Shaping a minibinder against an OmpH family protein

The binder covers a long, helical surface of an OmpH family outer membrane protein from Paracoccaceae, where nonpolar side chains lie among acidic and basic ones. It has 66 residues and rests its first helix along this surface, with its third helix reaching in from the side.

Target sequence: MLRAYFSLLLAALSFAFVPAQAQDVGSTSGQSILTIDQDRLFQETGLGARSAASIEAEVQVLAAENARIEAELIEREQDLTIQRSTLPPDEFRALADAFDVDVQRIRIAQDEKARELNRLREVSRQEFFSDVADIIYGIVRERGALVVLDRRDVFLSADSVDITDEAIARVNEAAGAE

Starting binder sequence: SFEAPSRRLYALDVFWRAWWENDLDLDDPEDVEELRRLFMEEMREEFPDVPDEELEKDFEFFRSQF

All structures and outcomes here come from computational prediction of the interface, not from measurement. Each design is made from, and compared with, the best so far, called the baseline. Substitutions are always in the binder.

Design 1 changes F to L at position 2 and D to L at position 13. F2 rests on the target's V59 and A114 and makes a backbone hydrogen bond to N118, while D13 touches target D100 and V103, close to the like charges of E77 and D100. In predicted binding, the pair is an improvement and becomes the baseline. L2 loses the hydrogen bond, and L13 fits against target F99, D100, V103 and Q104. Trading a repelled charge for nonpolar contact plausibly helps, although the two substitutions cannot be credited separately.

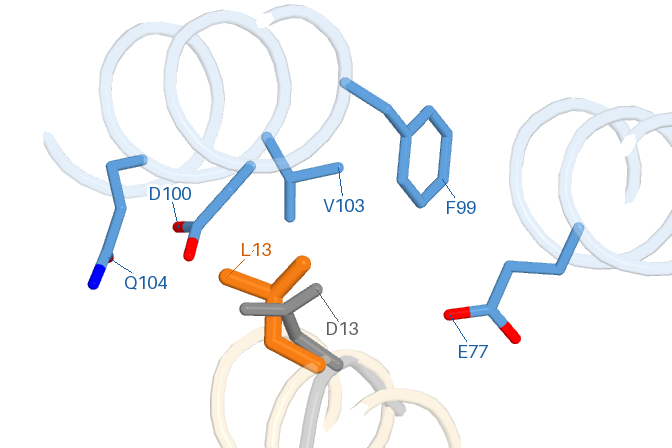
D to L at position 13, with the old side chain gray, the new one orange, and target E77, F99, D100, V103 and Q104 blue. Only one of the repeated predictions is pictured each time, with dashes for its possible hydrogen bonds; some don't hold up in repeat predictions, and the text doesn't count them.

Design 2 changes W to Y at position 20, where the tryptophan lies against target R84, F92, R93 and A96. Placed in the baseline, this substitution shifts predicted binding very unfavorably and is dropped. Tyrosine keeps R84 and F92 but loses R93 and A96, and the binder's W16 leaves F92. The smaller, more polar ring seems unable to fill this site.

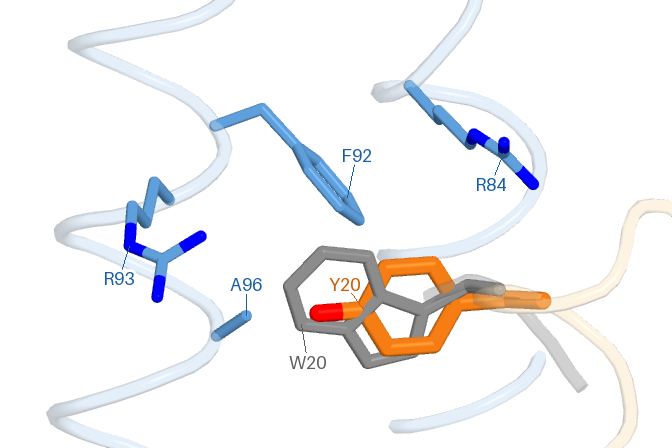
W to Y at position 20, beside target R84, F92, R93 and A96.

Design 3 changes P to A at position 5, replacing a proline that touches target N66. The substitution is predicted to impair binding severely and is not kept. The variant cannot be placed reliably on the target, so its contacts offer no explanation. Alanine may simply present too little surface.

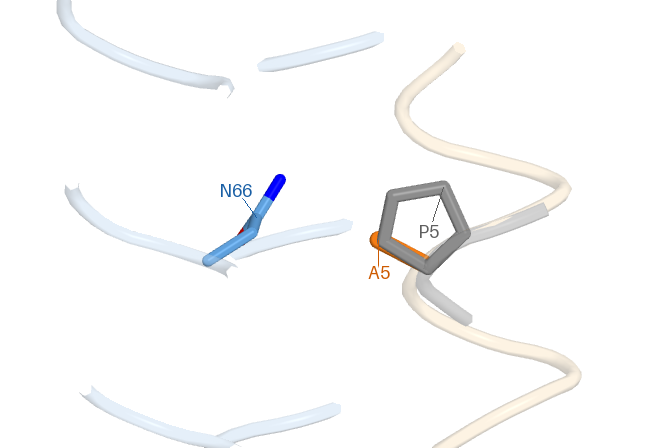
P to A at position 5 near target N66, with the variant overlaid on the earlier design's pose.

Design 4 changes R to Y at position 8, where the arginine forms a salt bridge with target E70. Carrying this substitution, the binder is greatly impaired in modelled binding, and the baseline stands. Tyrosine touches E70 but cannot pair with its charge. In the third helix, the binder's F61 loses target E70, while F62 and Q65 lose target I74, suggesting that the ring also disturbs its neighbors.

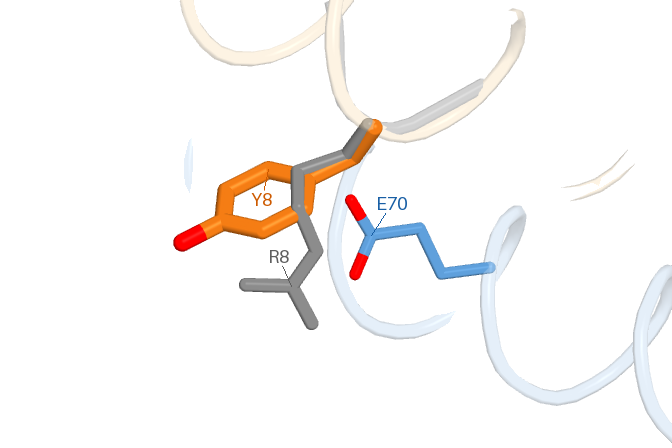
R to Y at position 8, beside target E70.

Design 5 changes P to F at position 5, again replacing the proline next to target N66. For predicted binding this is a step forward, and it becomes the baseline. Phenylalanine keeps N66 and reaches target I69 and Q110, while the binder's L2 gains target L62 and A63. Added nonpolar bulk probably seats this end of the helix better, despite the loss of a salt bridge between binder E46 and target R107.

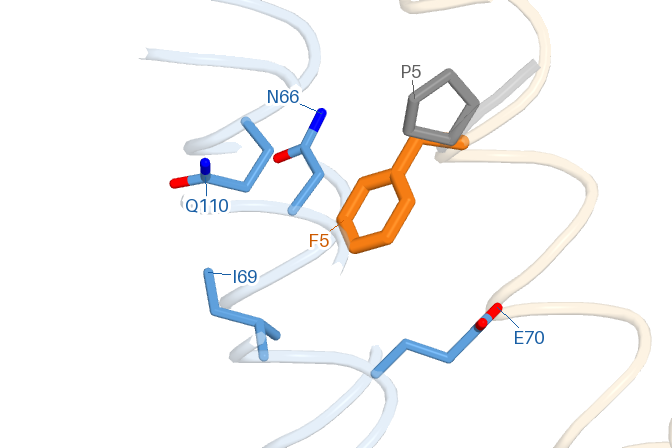
P to F at position 5, among target N66, I69, E70 and Q110.

Design 6 changes S to D at position 1 and K to E at position 57. Neither original residue has a lasting contact with the target. The pair leaves computed binding about where it was and is not adopted. The new acidic side chains also stay clear of the target, which probably explains why the added negative charge matters so little.

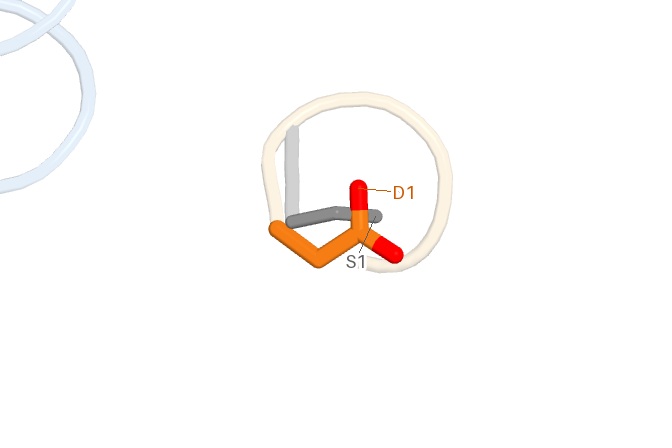
S to D at position 1, with no target residue near enough to draw.

Design 7 changes R to Y at position 8 and L to D at position 9. R8 pairs with target E70, and L9 lies against target L73 and R107. Together the substitutions are predicted to impair binding badly, and both are discarded. No dependable bound arrangement emerges. A charge in leucine's partly nonpolar site is likely to be costly, but the tyrosine is already damaging alone, so the aspartate's share is unknown.

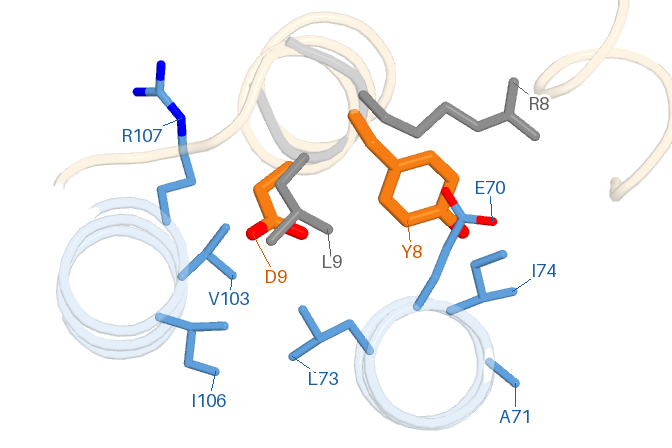
R to Y at position 8 and L to D at position 9, overlaid on the earlier design's pose near target E70, L73, I74 and R107.

Design 8 changes L to F at position 13, where leucine contacts target F99, D100, V103 and Q104. With this substitution the binder is weaker in predicted binding, so leucine stays. Phenylalanine retains only D100. Although both side chains are nonpolar, a flat, rigid ring apparently suits this spot less well than a branched chain.

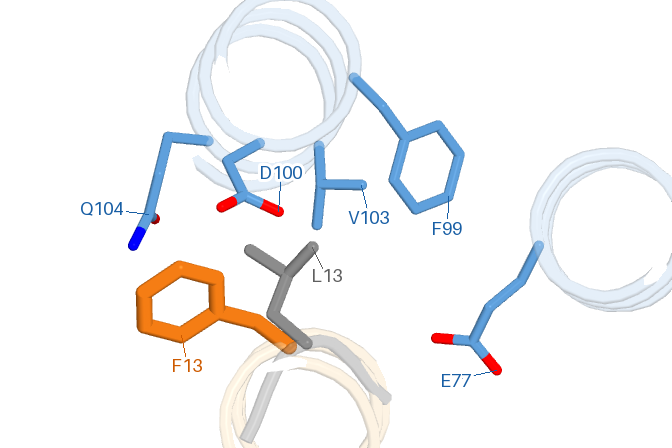
L to F at position 13, among target F99, D100, V103 and Q104.

Design 9 changes W to H at position 19, whose tryptophan touches target T81. In modelled binding this is neither a clear gain nor a loss, and the baseline is retained. Histidine makes no persistent contact, and the binder's W20 slips from target R93. The contact with T81 from this position appears dispensable.

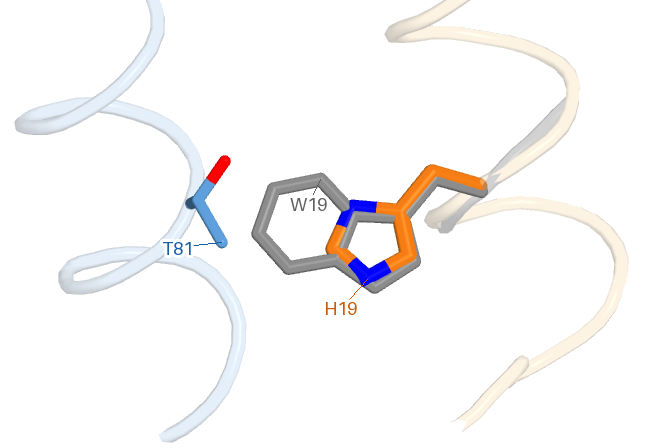
W to H at position 19, near target T81.

Design 10 changes F to K at position 5, where the ring meets target N66, I69 and Q110. The substitution shifts predicted binding unfavorably and is set aside. Lysine touches only N66, and the binder's L9 moves from target L73 to E70. A flexible, charged chain is probably a poor replacement for nonpolar bulk, and it forms no salt bridge with nearby E70 in return.

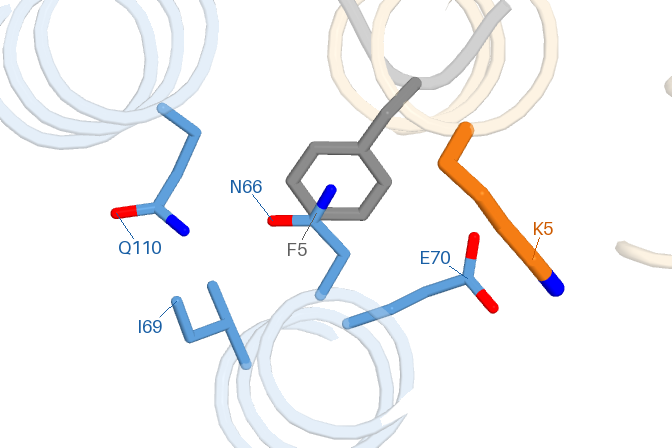
F to K at position 5, among target N66, I69, E70 and Q110.

Design 11 changes E to D at position 3 and F to Y at position 61. E3 only grazes target N118, while F61 rests on target E70 and I74. The pair is expected to make little difference to binding and is not carried forward. D3 stays off the target, and Y61 hydrogen bonds to E70 but loses I74. The polar gain may just offset the nonpolar loss.

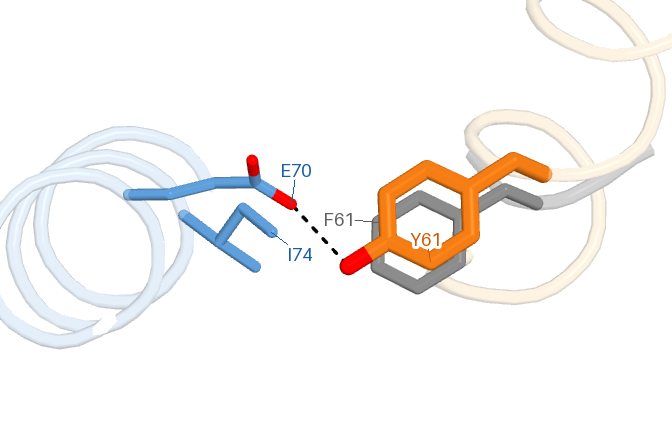
F to Y at position 61, beside target E70 and I74.

Design 12 changes Y to Q at position 10 and W to Y at position 16. Y10 leans on target R107. W16 contacts target E77, L80, F92, A96 and F99 and hydrogen bonds to T81. Carrying both, the binder is essentially unchanged in predicted binding, and the baseline holds. Y16 keeps only E77 and L80, but Q10 hydrogen bonds to Q104 and R107, and the binder's E46 regains its salt bridge to R107. These gains may mask a cost at position 16.

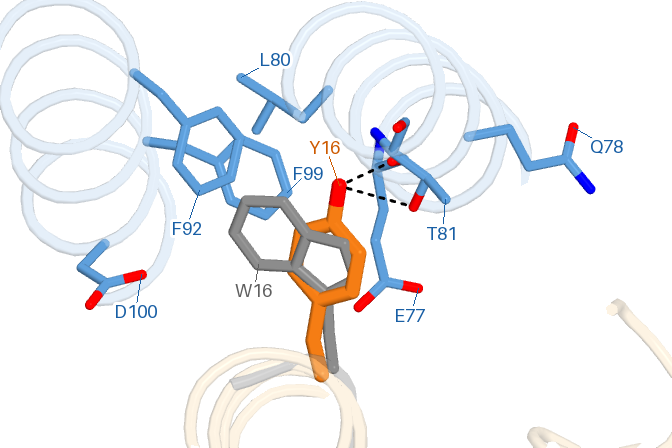
W to Y at position 16, among target E77, L80, T81, F92 and F99.

Design 13 changes F to I at position 5 and Q to L at position 65. F5 meets target N66, I69 and Q110, while Q65 touches target I74 and makes a backbone hydrogen bond to Q78. In computed binding the result is roughly level with the baseline, which stays. L65 keeps only I74, and I5 only N66. Lysine has that same contact and fares worse, so nonpolar bulk may matter more at position 5 than reach, though the second substitution clouds the comparison.

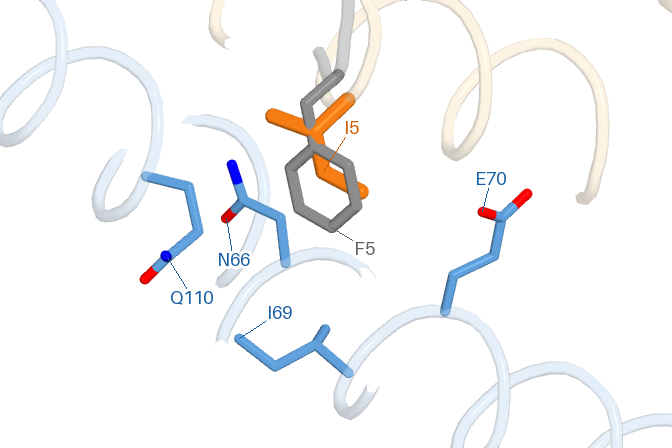
F to I at position 5, among target N66, I69, E70 and Q110.

Design 14 changes Y to K at position 10 and W to L at position 19, residues that touch target R107 and T81, respectively. The pair leaves predicted binding much as it was and is not kept. K10 lies against R107 despite their like charges, perhaps compensated by the returning salt bridge from binder E46. L19, like histidine before it, loses T81 at no evident cost.

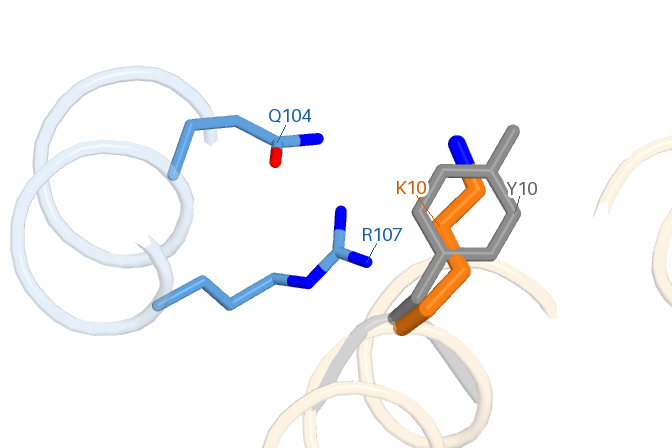
Y to K at position 10, beside target Q104 and R107.

Design 15 changes F to W at position 62 and F to M at position 66. The binder's F62 touches target I74, and its F66 touches target E77 and Q78. The substitutions are predicted to have little effect on binding, so the baseline remains. W62 adds E70, M66 keeps only E77, and the binder's L12 and F61 give up some contact. This flank seems to accommodate different large nonpolar residues.

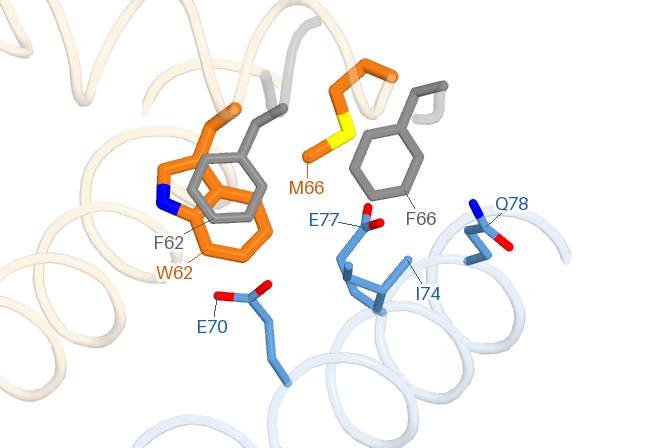
F to W at position 62 and F to M at position 66, near target E70, I74, E77 and Q78.

Design 16 changes F to M at position 47, a loop residue that just brushes target R107. With it, the binder is about unchanged in modelled binding, and the substitution is not adopted. Methionine makes the same glancing contact, so the position probably contributes little to the interface.

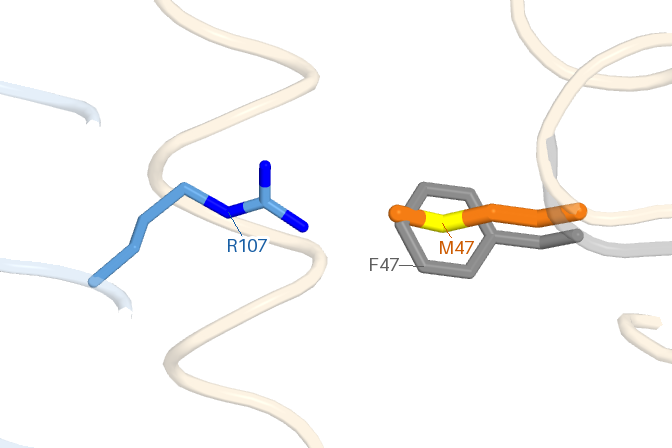
F to M at position 47, near target R107.

Design 17 changes L to Y at position 13 and W to F at position 20. L13 contacts target F99, D100, V103 and Q104, and W20 contacts target R84, F92, R93 and A96. In predicted binding this is a large step backward, and both are discarded. Y13 keeps only D100, F20 loses R93 and A96, and the binder's W16 loses its hydrogen bond to target T81. Each new ring repeats the contact losses of the earlier aromatic substitution at its position, so both may contribute.

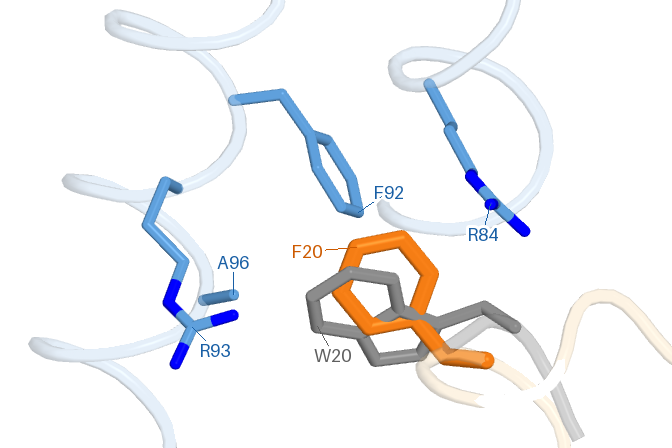
W to F at position 20, beside target R84, F92, R93 and A96.

Design 18 changes W to R at position 16 and R to K at position 17. W16 spans the target from E77, L80 and T81 to F92, A96 and F99, while R17 forms a salt bridge with target D100. The pair leaves computed binding near the baseline and is not kept. R16 touches E77 and takes over the bridge to D100 as K17 lets go. The binder's W20 shifts from target R93 and A96 toward L80 and T81, perhaps covering some of the vacated surface.

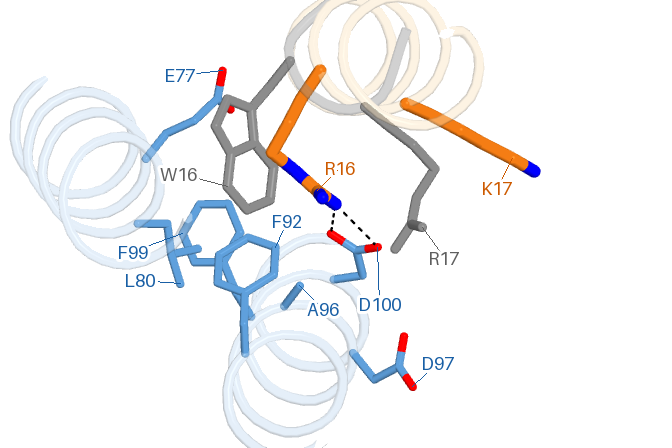
W to R at position 16 and R to K at position 17, among target E77, L80, F92, F99 and D100.

The best binder overall is design 5, which carries F to L at position 2, P to F at position 5 and D to L at position 13. Its interface is modelled with confidence, and its predicted binding is far better than that of the starting design.

Final binder sequence: SLEAFSRRLYALLVFWRAWWENDLDLDDPEDVEELRRLFMEEMREEFPDVPDEELEKDFEFFRSQF

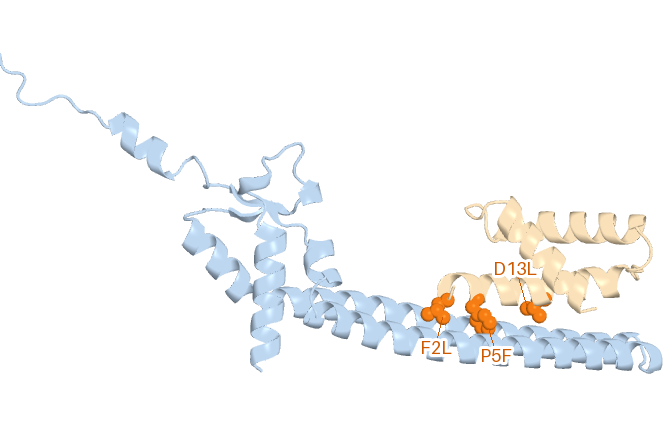
The final complex, with the target pale blue, the binder pale orange, and side chains that differ from the start as orange spheres.

The predictions favor a binder whose first helix carries the interface with well-fitted nonpolar side chains. Position 5 does best with a bulky hydrophobic residue near target N66 and I69, and poorly with alanine or lysine. Position 13 favors leucine against target F99 and V103, rather than an aromatic ring or, probably, an acid next to D100. Position 20 favors tryptophan near target R84 and F92 over a smaller ring. At position 8, arginine paired with target E70 is strongly preferred to tyrosine, and keeping leucine at position 9 is the cautious choice.

The predictions are more permissive at binder positions 10 and 19, in the loop at 47 and along the third helix. Even W16, for all its contacts, can be replaced when accompanied by another substitution. What they most clearly disfavor is losing nonpolar bulk at positions 5 and 20, or placing rings at positions 8 and 13.